# Mutating a minibinder against a transcriptional regulator

The target is a transcriptional regulator from Acidimicrobiales, possibly just one domain of it.

Target sequence: MTLPTVLMSVRSPHVERLLSGEKTVELRRRRWRVPDGSSVLLYGSRKERAIVGSLVVKATTDGSPTAIWNAHGRASGLTRSEFRRYFDGAENAVAIEVCDVRSLEDPLTLDELRRRNPRFHVPQSYRFVPPDELAIVLNGERAQLLP

Starting binder: MIEELKELLKEYYKKKLPDDLEELEDFIEHFKDDDEFLLKGLFEYAIAIYEDNPSDNDETLKKIYKLMMKNQ

Structure prediction before any mutation:
Amino acid sequence: MTLPTVLMSVRSPHVERLLSGEKTVELRRRRWRVPDGSSVLLYGSRKERAIVGSLVVKATTDGSPTAIWNAHGRASGLTRSEFRRYFDGAENAVAIEVCDVRSLEDPLTLDELRRRNPRFHVPQSYRFVPPDELAIVLNGERAQLLP
Amino acid sequence: MIEELKELLKEYYKKKLPDDLEELEDFIEHFKDDDEFLLKGLFEYAIAIYEDNPSDNDETLKKIYKLMMKNQ
């Protein structure tokens, strides 16, 4: 009876803001099927190209983009203009409140991840990480990233 | 079909997700000799795009969807 672990791809500056605690809500357009309490490995895309830390899903809220902005926009790290652009035409938004943020001392680069698991891949948005893959890709980093 | 899906996804990314194109191309290059896994990953990328943009009338996205439906 174990909560899943998720790999989530996040771009700068949002990944940095999550790690610093400045951003405590992640906003998405798609359905989020990850249970509250699940651990999330943060993959910093583009610049970092590495797992840089982790966090825990505290709570998930679905709603209209307007309702989500009113309730969670400030914590999201988005400007109103950025939010409007991202959710243009969307009928639904998801707010993912996060907690227990942890930073890796040494980011786990994509090259090293692929060395550990030749089939490791970065999702477009997020994916579940099966326990057997998790055991392979997190060697000494597991204690830093997971409860 | 894998070559057509690659080119359509690259085309879509260049238009709509240019900041993510480098990561798509890196995925394709890394798995270029493993067609089964490459195709699976390309499908995952396409599904994520489609779920994120269900009302998008982009012609490239429509072609991607049609291609995926043929390969059920």
């Amino acid at each position: 009876m174990t909560l899943p672990t998720v790999l989530m791809s996040v771009r700068s500056p949002h990944v940095e803001r999550l790690l610093s605690g400045e951003k405590t809500v992640e906003l998405r357009r798609r359905r989020w099927r990850v249970p509250d309490g699940s651990s999330v490995l943060l993959y910093g895309s583009r610049k970092e190209r590495a797992i840089v830390g982790s966090l825990v899903v505290k709570a998930t809220t679905d709603g209209s983009p307007t309702a989500i902005w009113n309730a969670h926009g400030r914590a999201s790290g988005l400007t109103r203009s950025e939010f409007r652009r991202y959710f243009d035409g969307a009928e639904n938004a998801v707010a993912i409140e996060v907690c227990d943020v942890r930073s890796l001392e040494d980011p786990l680069t994509l090259d090293e991840l692929r060395r550990r698991n030749p089939r490791f891949h970065v999702p477009q948005s997020y994916r579940f990480v099966p326990p057997d893959e998790l055991a392979i890709v997190l060697n000494g980093e597991r204690a830093q990233l997971l409860p | 079909m894998i070559e057509e899906l690659k080119e359509l996804l690259k085309e879509y990314y260049k238009k709509k997700l240019p900041d993510d194109l480098e990561e798509l191309e890196d995925f394709i290059e890394h798995f270029k000799d493993d067609d089964e896994f490459l195709l699976k990953g390309l499908f995952e990328y396409a599904i994520a795009i489609y779920e994120d943009n269900p009302s998008d009338n982009d012609e490239t996205l429509k072609k991607i969807y049609k291609l995926m439906m043929k390969n059920q």

All structures and outcomes here are computed, and none has been tested by experiment.

## Round 1: Asp19Glu, Gly41Arg, Asn53Phe

The binder's Asp19, on helix 2, forms salt bridges with the target's Arg11 and Arg46. Gly41, on helix 3, has no stable contact, and the loop residue Asn53 grazes target Arg29.

Predicted binding is improved, and this variant becomes the current lead. Glu19 keeps only the Arg46 bridge, Phe53 finds no lasting partner, and the binder's Tyr13, Glu44 and Tyr45 lose hydrogen bonds. However, binder Asp20 gains a bridge to Arg46, and Arg41 rests against target His121, perhaps covering surface that glycine left open.

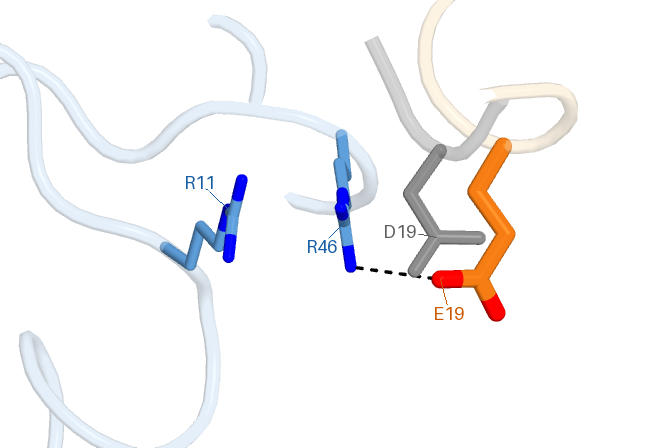
Asp19Glu near target Arg11 and Arg46, with the old side chain in gray, the new one in orange and the target's residues in blue. These views use one predicted model apiece and draw its polar contacts as dashes; the text counts only contacts that most of the models share.

## Round 2: Glu22Lys, Tyr45Glu

Binder Glu22 pairs with target Arg49, while Tyr45, on helix 3, lies against target Gln124.

The modelled interaction gets much weaker, with no reliable pose, so the lead stands. A lysine facing arginine and the loss of an aromatic packing surface are both plausible causes.

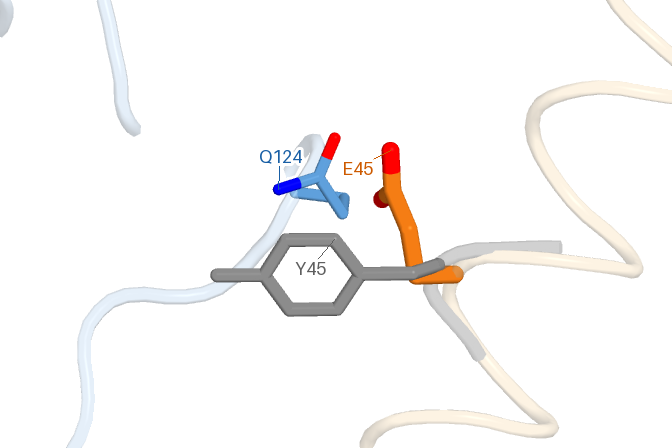
Tyr45Glu and target Gln124, with the variant overlaid on the earlier design's pose.

## Round 3: Phe27Leu, His30Tyr

On the binder's helix 2, Phe27 contacts target His121. His30 leans on target Arg114 and hydrogen-bonds to the backbone of Pro118.

The pair is predicted to strengthen binding and is carried forward. Tyr30 preserves both histidine contacts, while Leu27 only brushes His121. Binder Glu51 leaves target Arg30, but Tyr45 regains its hydrogen bond to the target's Val122 backbone and settles against Pro123. The benefit may come from this adjusted fit.

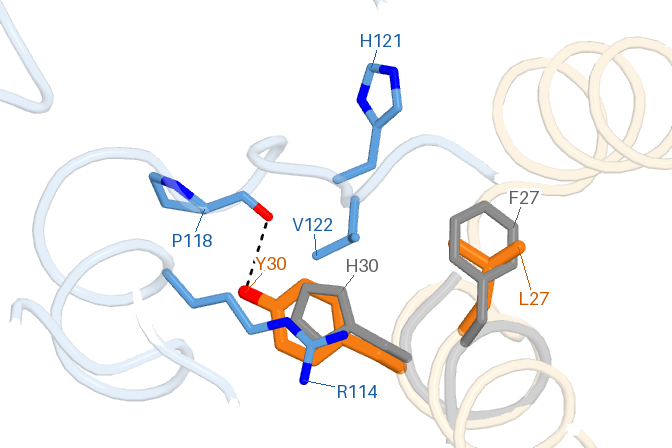
His30Tyr and Phe27Leu beside target Arg114, Pro118, His121 and Val122.

## Round 4: Glu22Asp, Asp34Glu

The binder's Glu22 and Asp34 form salt bridges with target Arg49 and Arg119, respectively.

Predicted binding is essentially unchanged, and neither mutation is kept. Glu34 still reaches Arg119, the shorter Asp22 loses Arg49, and binder Tyr13 recovers its hydrogen bond to target Gln124. The Arg49 bridge appears dispensable.

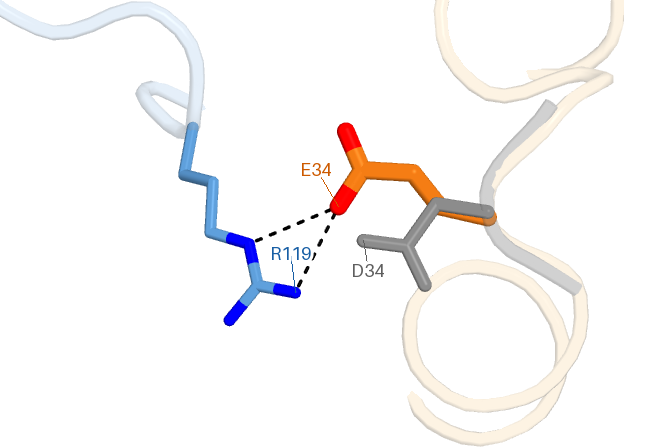
Asp34Glu next to target Arg119.

## Round 5: Phe31Asn, Glu44His

Binder Phe31 sits against Arg119 and His121 in a target loop. Glu44, on helix 3, makes only glancing contact with His121.

By the model, this variant is far less likely to bind. It has no convincing placement and is dropped. Small, polar asparagine probably cannot replace the broad face of Phe31, although His44 may share the blame.

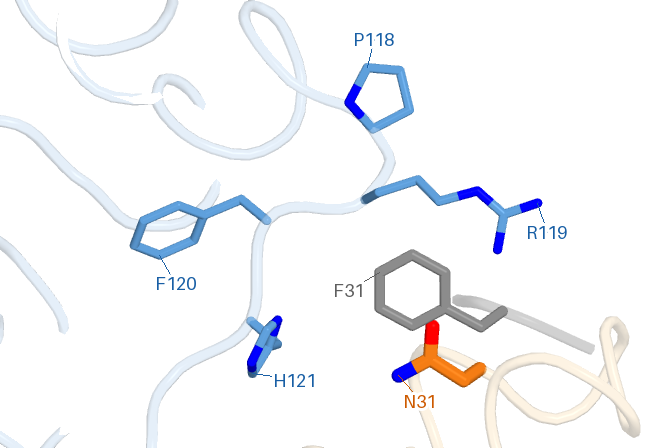
Phe31Asn beside the target loop from Pro118 to His121.

## Round 6: Asp26Ser, Tyr30Met, Phe37Met

Binder Asp26 pairs with target Arg114, and Tyr30 engages Arg114 and the Pro118 backbone. Phe37, on helix 3, rests on target Arg119 and His121.

These mutations are expected to hurt badly, and the lead stays. The model cannot settle on a pose, possibly because a salt bridge, a hydrogen-bonding group and aromatic packing all disappear from the same patch.

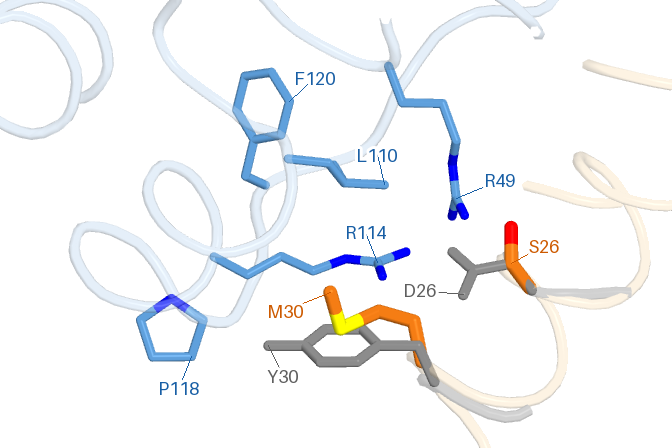
Tyr30Met and Asp26Ser, overlaid on the earlier design's pose, near target Arg49, Leu110, Arg114, Pro118 and Phe120.

## Round 7: Arg41Gln, Glu44Lys, Ala48Gln, Phe53Asn

The binder's Arg41 contacts target His121, which Glu44 just skims. Ala48 nestles against target Gln124, and Phe53 grazes Arg29.

Predicted binding is sharply reduced, no dependable pose emerges, and the set is discarded. Gln48 may crowd a spot suited to alanine, and Lys44 adds positive charge toward an arginine-rich surface, but no single cause can be separated out.

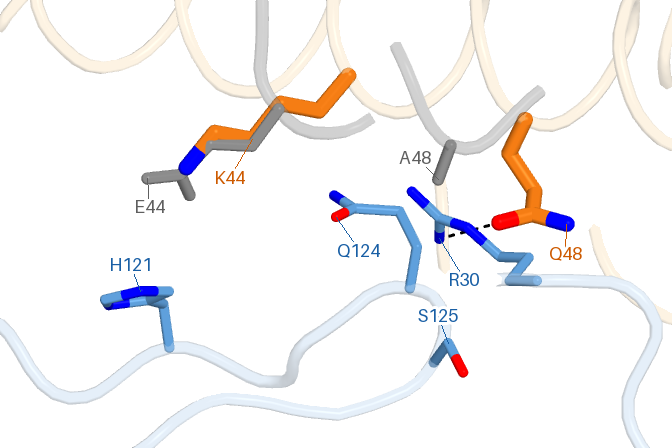
Ala48Gln and Glu44Lys with target Arg30, His121, Gln124 and Ser125.

## Round 8: Asp52Glu, Asp56Glu

Binder Asp52, at the end of helix 3, hydrogen-bonds through its own backbone to target Arg29. Asp56, in the following loop, has no regular partner.

The modelled interaction gets stronger, making this the current lead. Glu52 keeps the backbone bond, lies along Arg29 and adds a hydrogen bond to target Tyr86. Since Glu56 still makes no stable contact, the extra reach at position 52 is the likelier explanation.

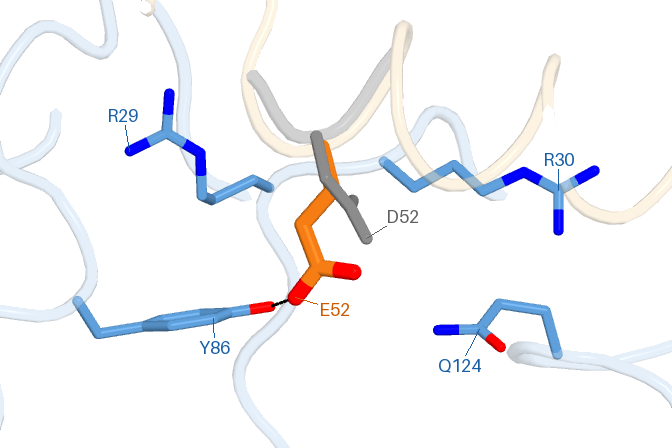
Asp52Glu among target Arg29, Arg30, Tyr86 and Gln124.

## Round 9: Tyr30Phe, Glu52Asp, Phe53Tyr

Binder Tyr30 contacts target Arg114 and the Pro118 backbone. Glu52 engages target Arg29 and Tyr86, and Phe53 now also rests on Arg29.

The combination is predicted to weaken binding and is not kept. Phe30 still meets Arg114 but, without a hydroxyl, loses the Pro118 bond. Asp52 retains only its backbone bond, and Tyr53 just brushes Arg29 and Tyr86. Lost hydrogen bonds and looser packing probably add up.

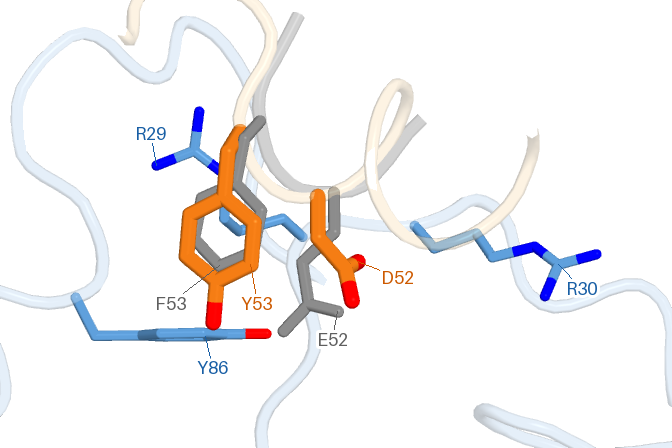
Glu52Asp and Phe53Tyr near target Arg29, Arg30 and Tyr86.

## Round 10: Tyr30Glu, Tyr45Phe, Ala48Glu, Phe53Leu

Binder Tyr30 sits at target Arg114 and Pro118, while Tyr45 bonds to the Val122 backbone and covers Pro123 and Gln124. Ala48 touches the target's Arg30 and Gln124, and Phe53 its Arg29.

The model rates binding as much less likely and offers no trustworthy pose, so the lead is retained. Added negative charge might seem attractive among arginines, but it apparently cannot offset the lost rings, the missing Tyr45 hydroxyl or possible crowding at position 48.

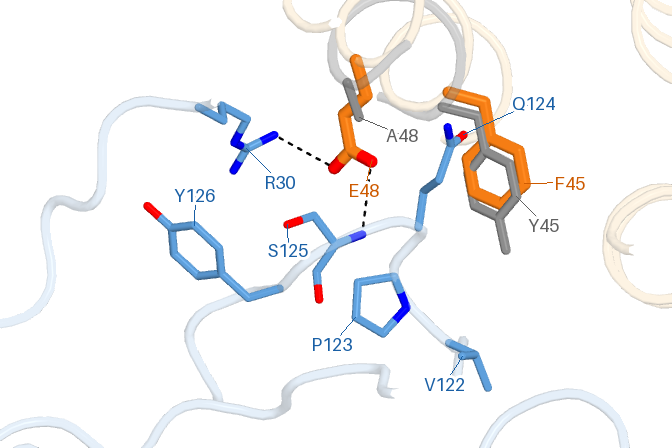
Ala48Glu and Tyr45Phe beside target Arg30 and the stretch from Val122 to Tyr126.

## Round 11: Glu19Lys, Glu23Leu, Phe31Gly, Arg41Leu

Binder Glu19 pairs with target Arg46, and Glu23 contacts Ser45 and Arg46, hydrogen-bonding to the latter's backbone. Phe31 covers target Arg119 and His121, and Arg41 also meets His121.

Predicted binding falls steeply, and the variant is set aside. Lys19 stays against Arg46 without a salt bridge, Leu23 shifts to target Val122, and Leu41 still touches His121. Gly31 loses its contacts, and binder Phe37 slips off His121, though Glu44 gains a hydrogen bond there. The thinned aromatic cluster and the charge reversal are the likeliest problems.

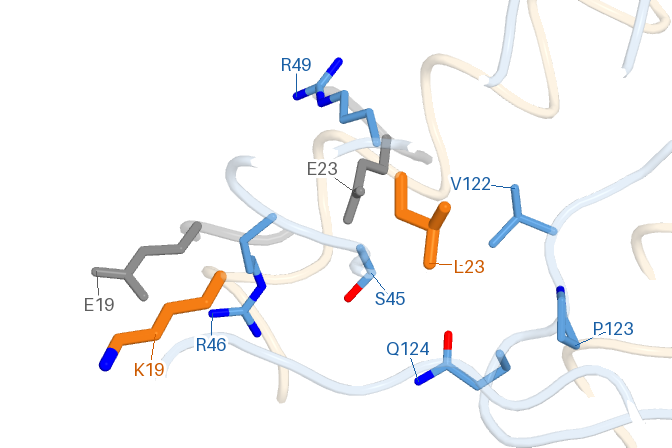
Glu23Leu and Glu19Lys with target Ser45, Arg46, Arg49, Val122, Pro123 and Gln124.

## Round 12: Tyr13Ser, Leu27Phe

Both binder residues touch the target only lightly: Tyr13, on helix 1, at Gln124, and Leu27 at His121.

The modelled interaction becomes far weaker and loses any well-defined pose, so the lead holds. Such faint contacts do not explain the drop. Tyr13 might help hold the binder's own helices in place.

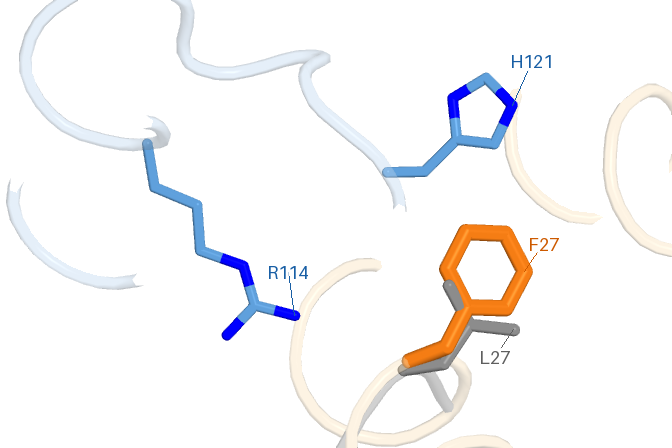
Leu27Phe near target Arg114 and His121.

## Round 13: Glu19Asp, Leu27Phe

Binder Glu19 bridges to target Arg46, and Leu27 skims His121. Both mutations restore starting residues.

Predicted binding stays about level, and the lead is unchanged. Asp19 keeps the bridge, Phe27 packs against His121, and binder Glu23 picks up target Arg49. Phenylalanine therefore seems acceptable at 27, which points to Tyr13Ser as the probable trouble in round 12.

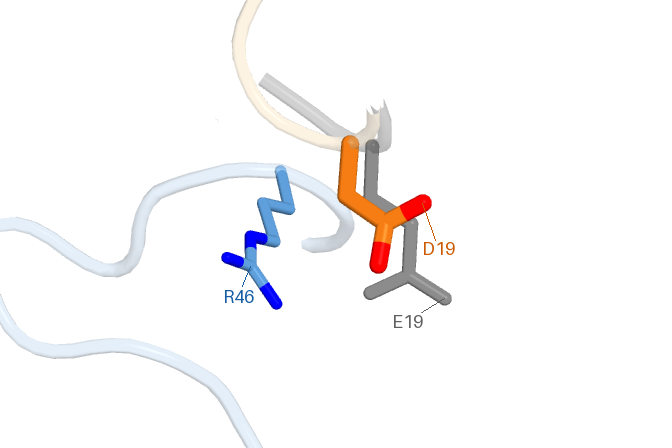
Glu19Asp next to target Arg46.

## Round 14: Ile2Leu, Leu21Ile, Glu23Met, Asp33Gly

Of these binder residues, only Glu23 has stable target contacts, with Ser45 and Arg46.

The set is expected to help, and it becomes the current lead. Met23 trades those contacts for packing on target Val122 and Gln124, while the other mutated positions stay uninvolved. Binder Tyr13 settles onto Gln124, Asp20 gives up Arg46 and hydrogen-bonds to Gln124, and Glu19 bridges to target Arg11.

A flexible, nonpolar side chain plausibly suits Val122, although no variant isolates Met23. Leu23 reached the same valine in round 11, where the accompanying mutations may have masked any benefit.

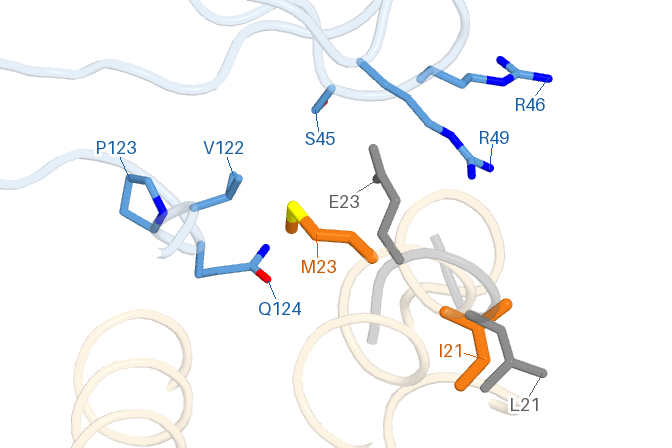
Glu23Met and Leu21Ile with target Ser45, Arg46, Arg49, Val122, Pro123 and Gln124.

## Round 15: Glu19Val, Asp34Trp, Phe37Asp

The binder's Glu19 and Asp34 pair with target Arg11 and Arg119, respectively, and Phe37 lies against Arg119 and His121.

Binding is predicted to weaken greatly, with no credible pose, and the mutations are dropped. Nonpolar side chains replace the arginines' acidic partners, while a charge replaces a packing ring, so each swap may be mismatched to its site.

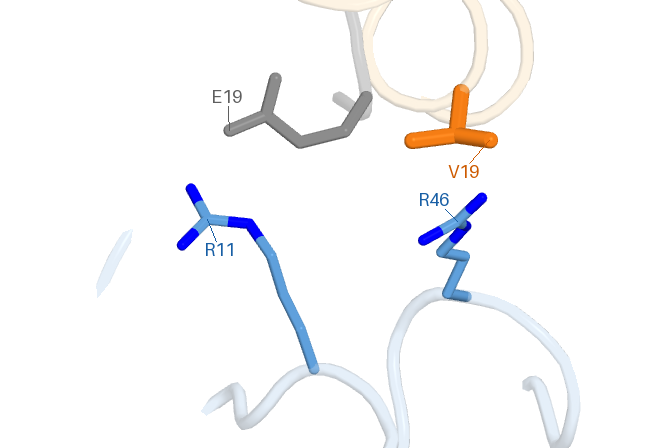
Glu19Val, overlaid on the earlier design's pose, near target Arg11 and Arg46.

## Round 16: Leu17Val, Glu19Tyr, Asp20Glu, Tyr30Lys

Binder Leu17 grazes target Arg11 and Gln124. Glu19 and Asp20 both bridge to Arg11, with Asp20 also bonding to Gln124, and Tyr30 rests on target Arg114 and Pro118.

This design is much less likely to bind, by the model, and the lead remains. Its placement is uncertain, but Lys30 could repel Arg114, and the other changes could disrupt the pairing with Arg11.

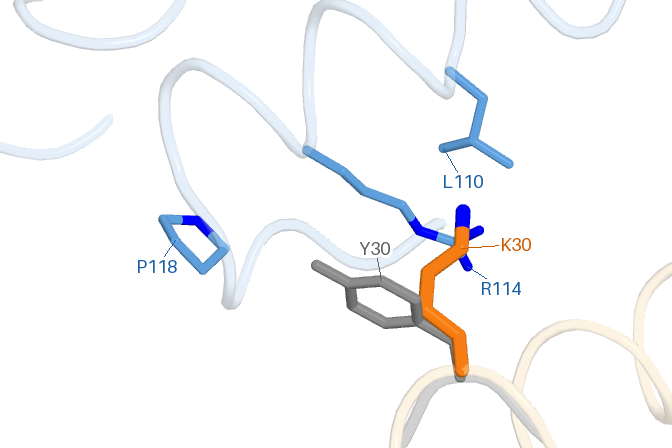
Tyr30Lys, overlaid on the earlier design's pose, beside target Leu110, Arg114 and Pro118.

## Round 17: Glu4Lys, Tyr30His, Pro54Gly

Binder Glu4 has no lasting target contact, Tyr30 engages target Arg114 and Pro118, and Pro54 brushes Arg29.

Predicted binding hardly moves, so the lead is kept. His30 retains the Arg114 packing and the Pro118 backbone bond, suggesting that either polar ring can serve. Lys4 and Gly54 have no stable contacts. Binder Glu22 loses target Arg49, while Ile49 gains packing on target Gln124 and Glu56 a bridge to Arg29.

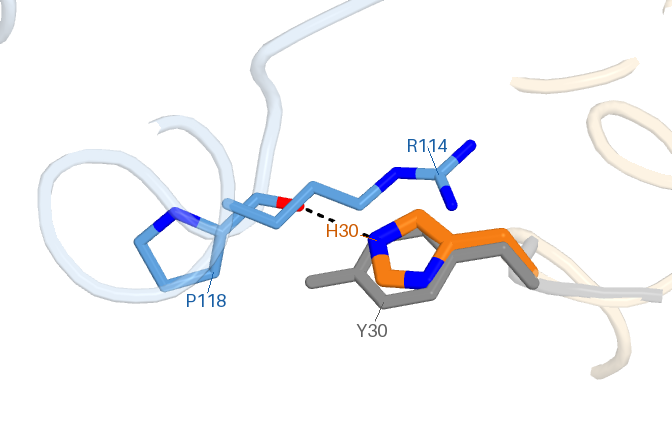
Tyr30His with target Arg114 and Pro118.

## The final design

The best design overall comes from round 14 and also carries the mutations of rounds 1, 3 and 8. Its predicted binding is much stronger than the starting binder's, and its interface is modelled with confidence.

Final binder: MLEELKELLKEYYKKKLPEDIEMLEDLIEYFKGDDEFLLKRLFEYAIAIYEEFPSENDETLKKIYKLMMKNQ

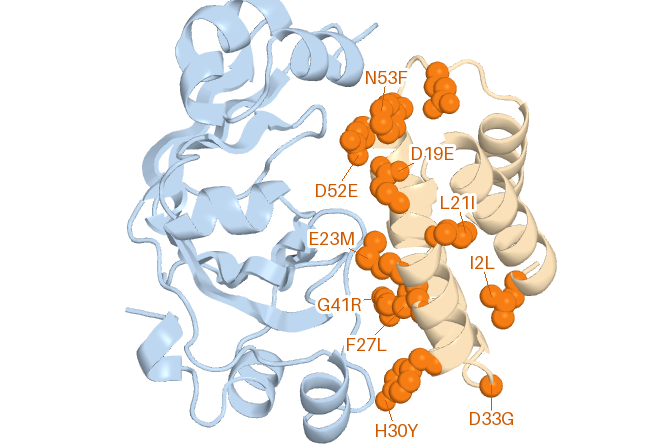
The final complex, with the target in pale blue, the binder in pale orange and side chains that differ from the start as orange spheres.

## What this target wants from a binder

The predictions favor close packing along the target's Pro118 to Gln124 loop, surrounded by acidic partners for its arginines. Because mutations came in groups, the preferences at individual positions are inferences.

At the center, the binder's Phe31 and Phe37 supply aromatic faces for target Arg119 and His121, with Arg41 alongside. Binder position 30 suits tyrosine or histidine, rings that can also hydrogen-bond to the target's Pro118 backbone. Around target Val122 to Gln124, the model favors the binder's Tyr13 and Tyr45, a flexible nonpolar Met23 and a small Ala48.

At the edges, it favors acids at binder positions 19 and 20 for target Arg11, at 26 for Arg114, at 34 for Arg119 and at 51 for Arg30. Aspartate and glutamate both seem to serve at 19 and 34, whereas binder position 52 prefers glutamate, which reaches target Tyr86. The bridge from binder Glu22 to target Arg49 looks optional.

The predictions argue against lysines facing the target's arginines, enlarging binder Ala48, and replacing the binder's rings at 13, 30, 31, 37 or 45 with non-aromatic side chains.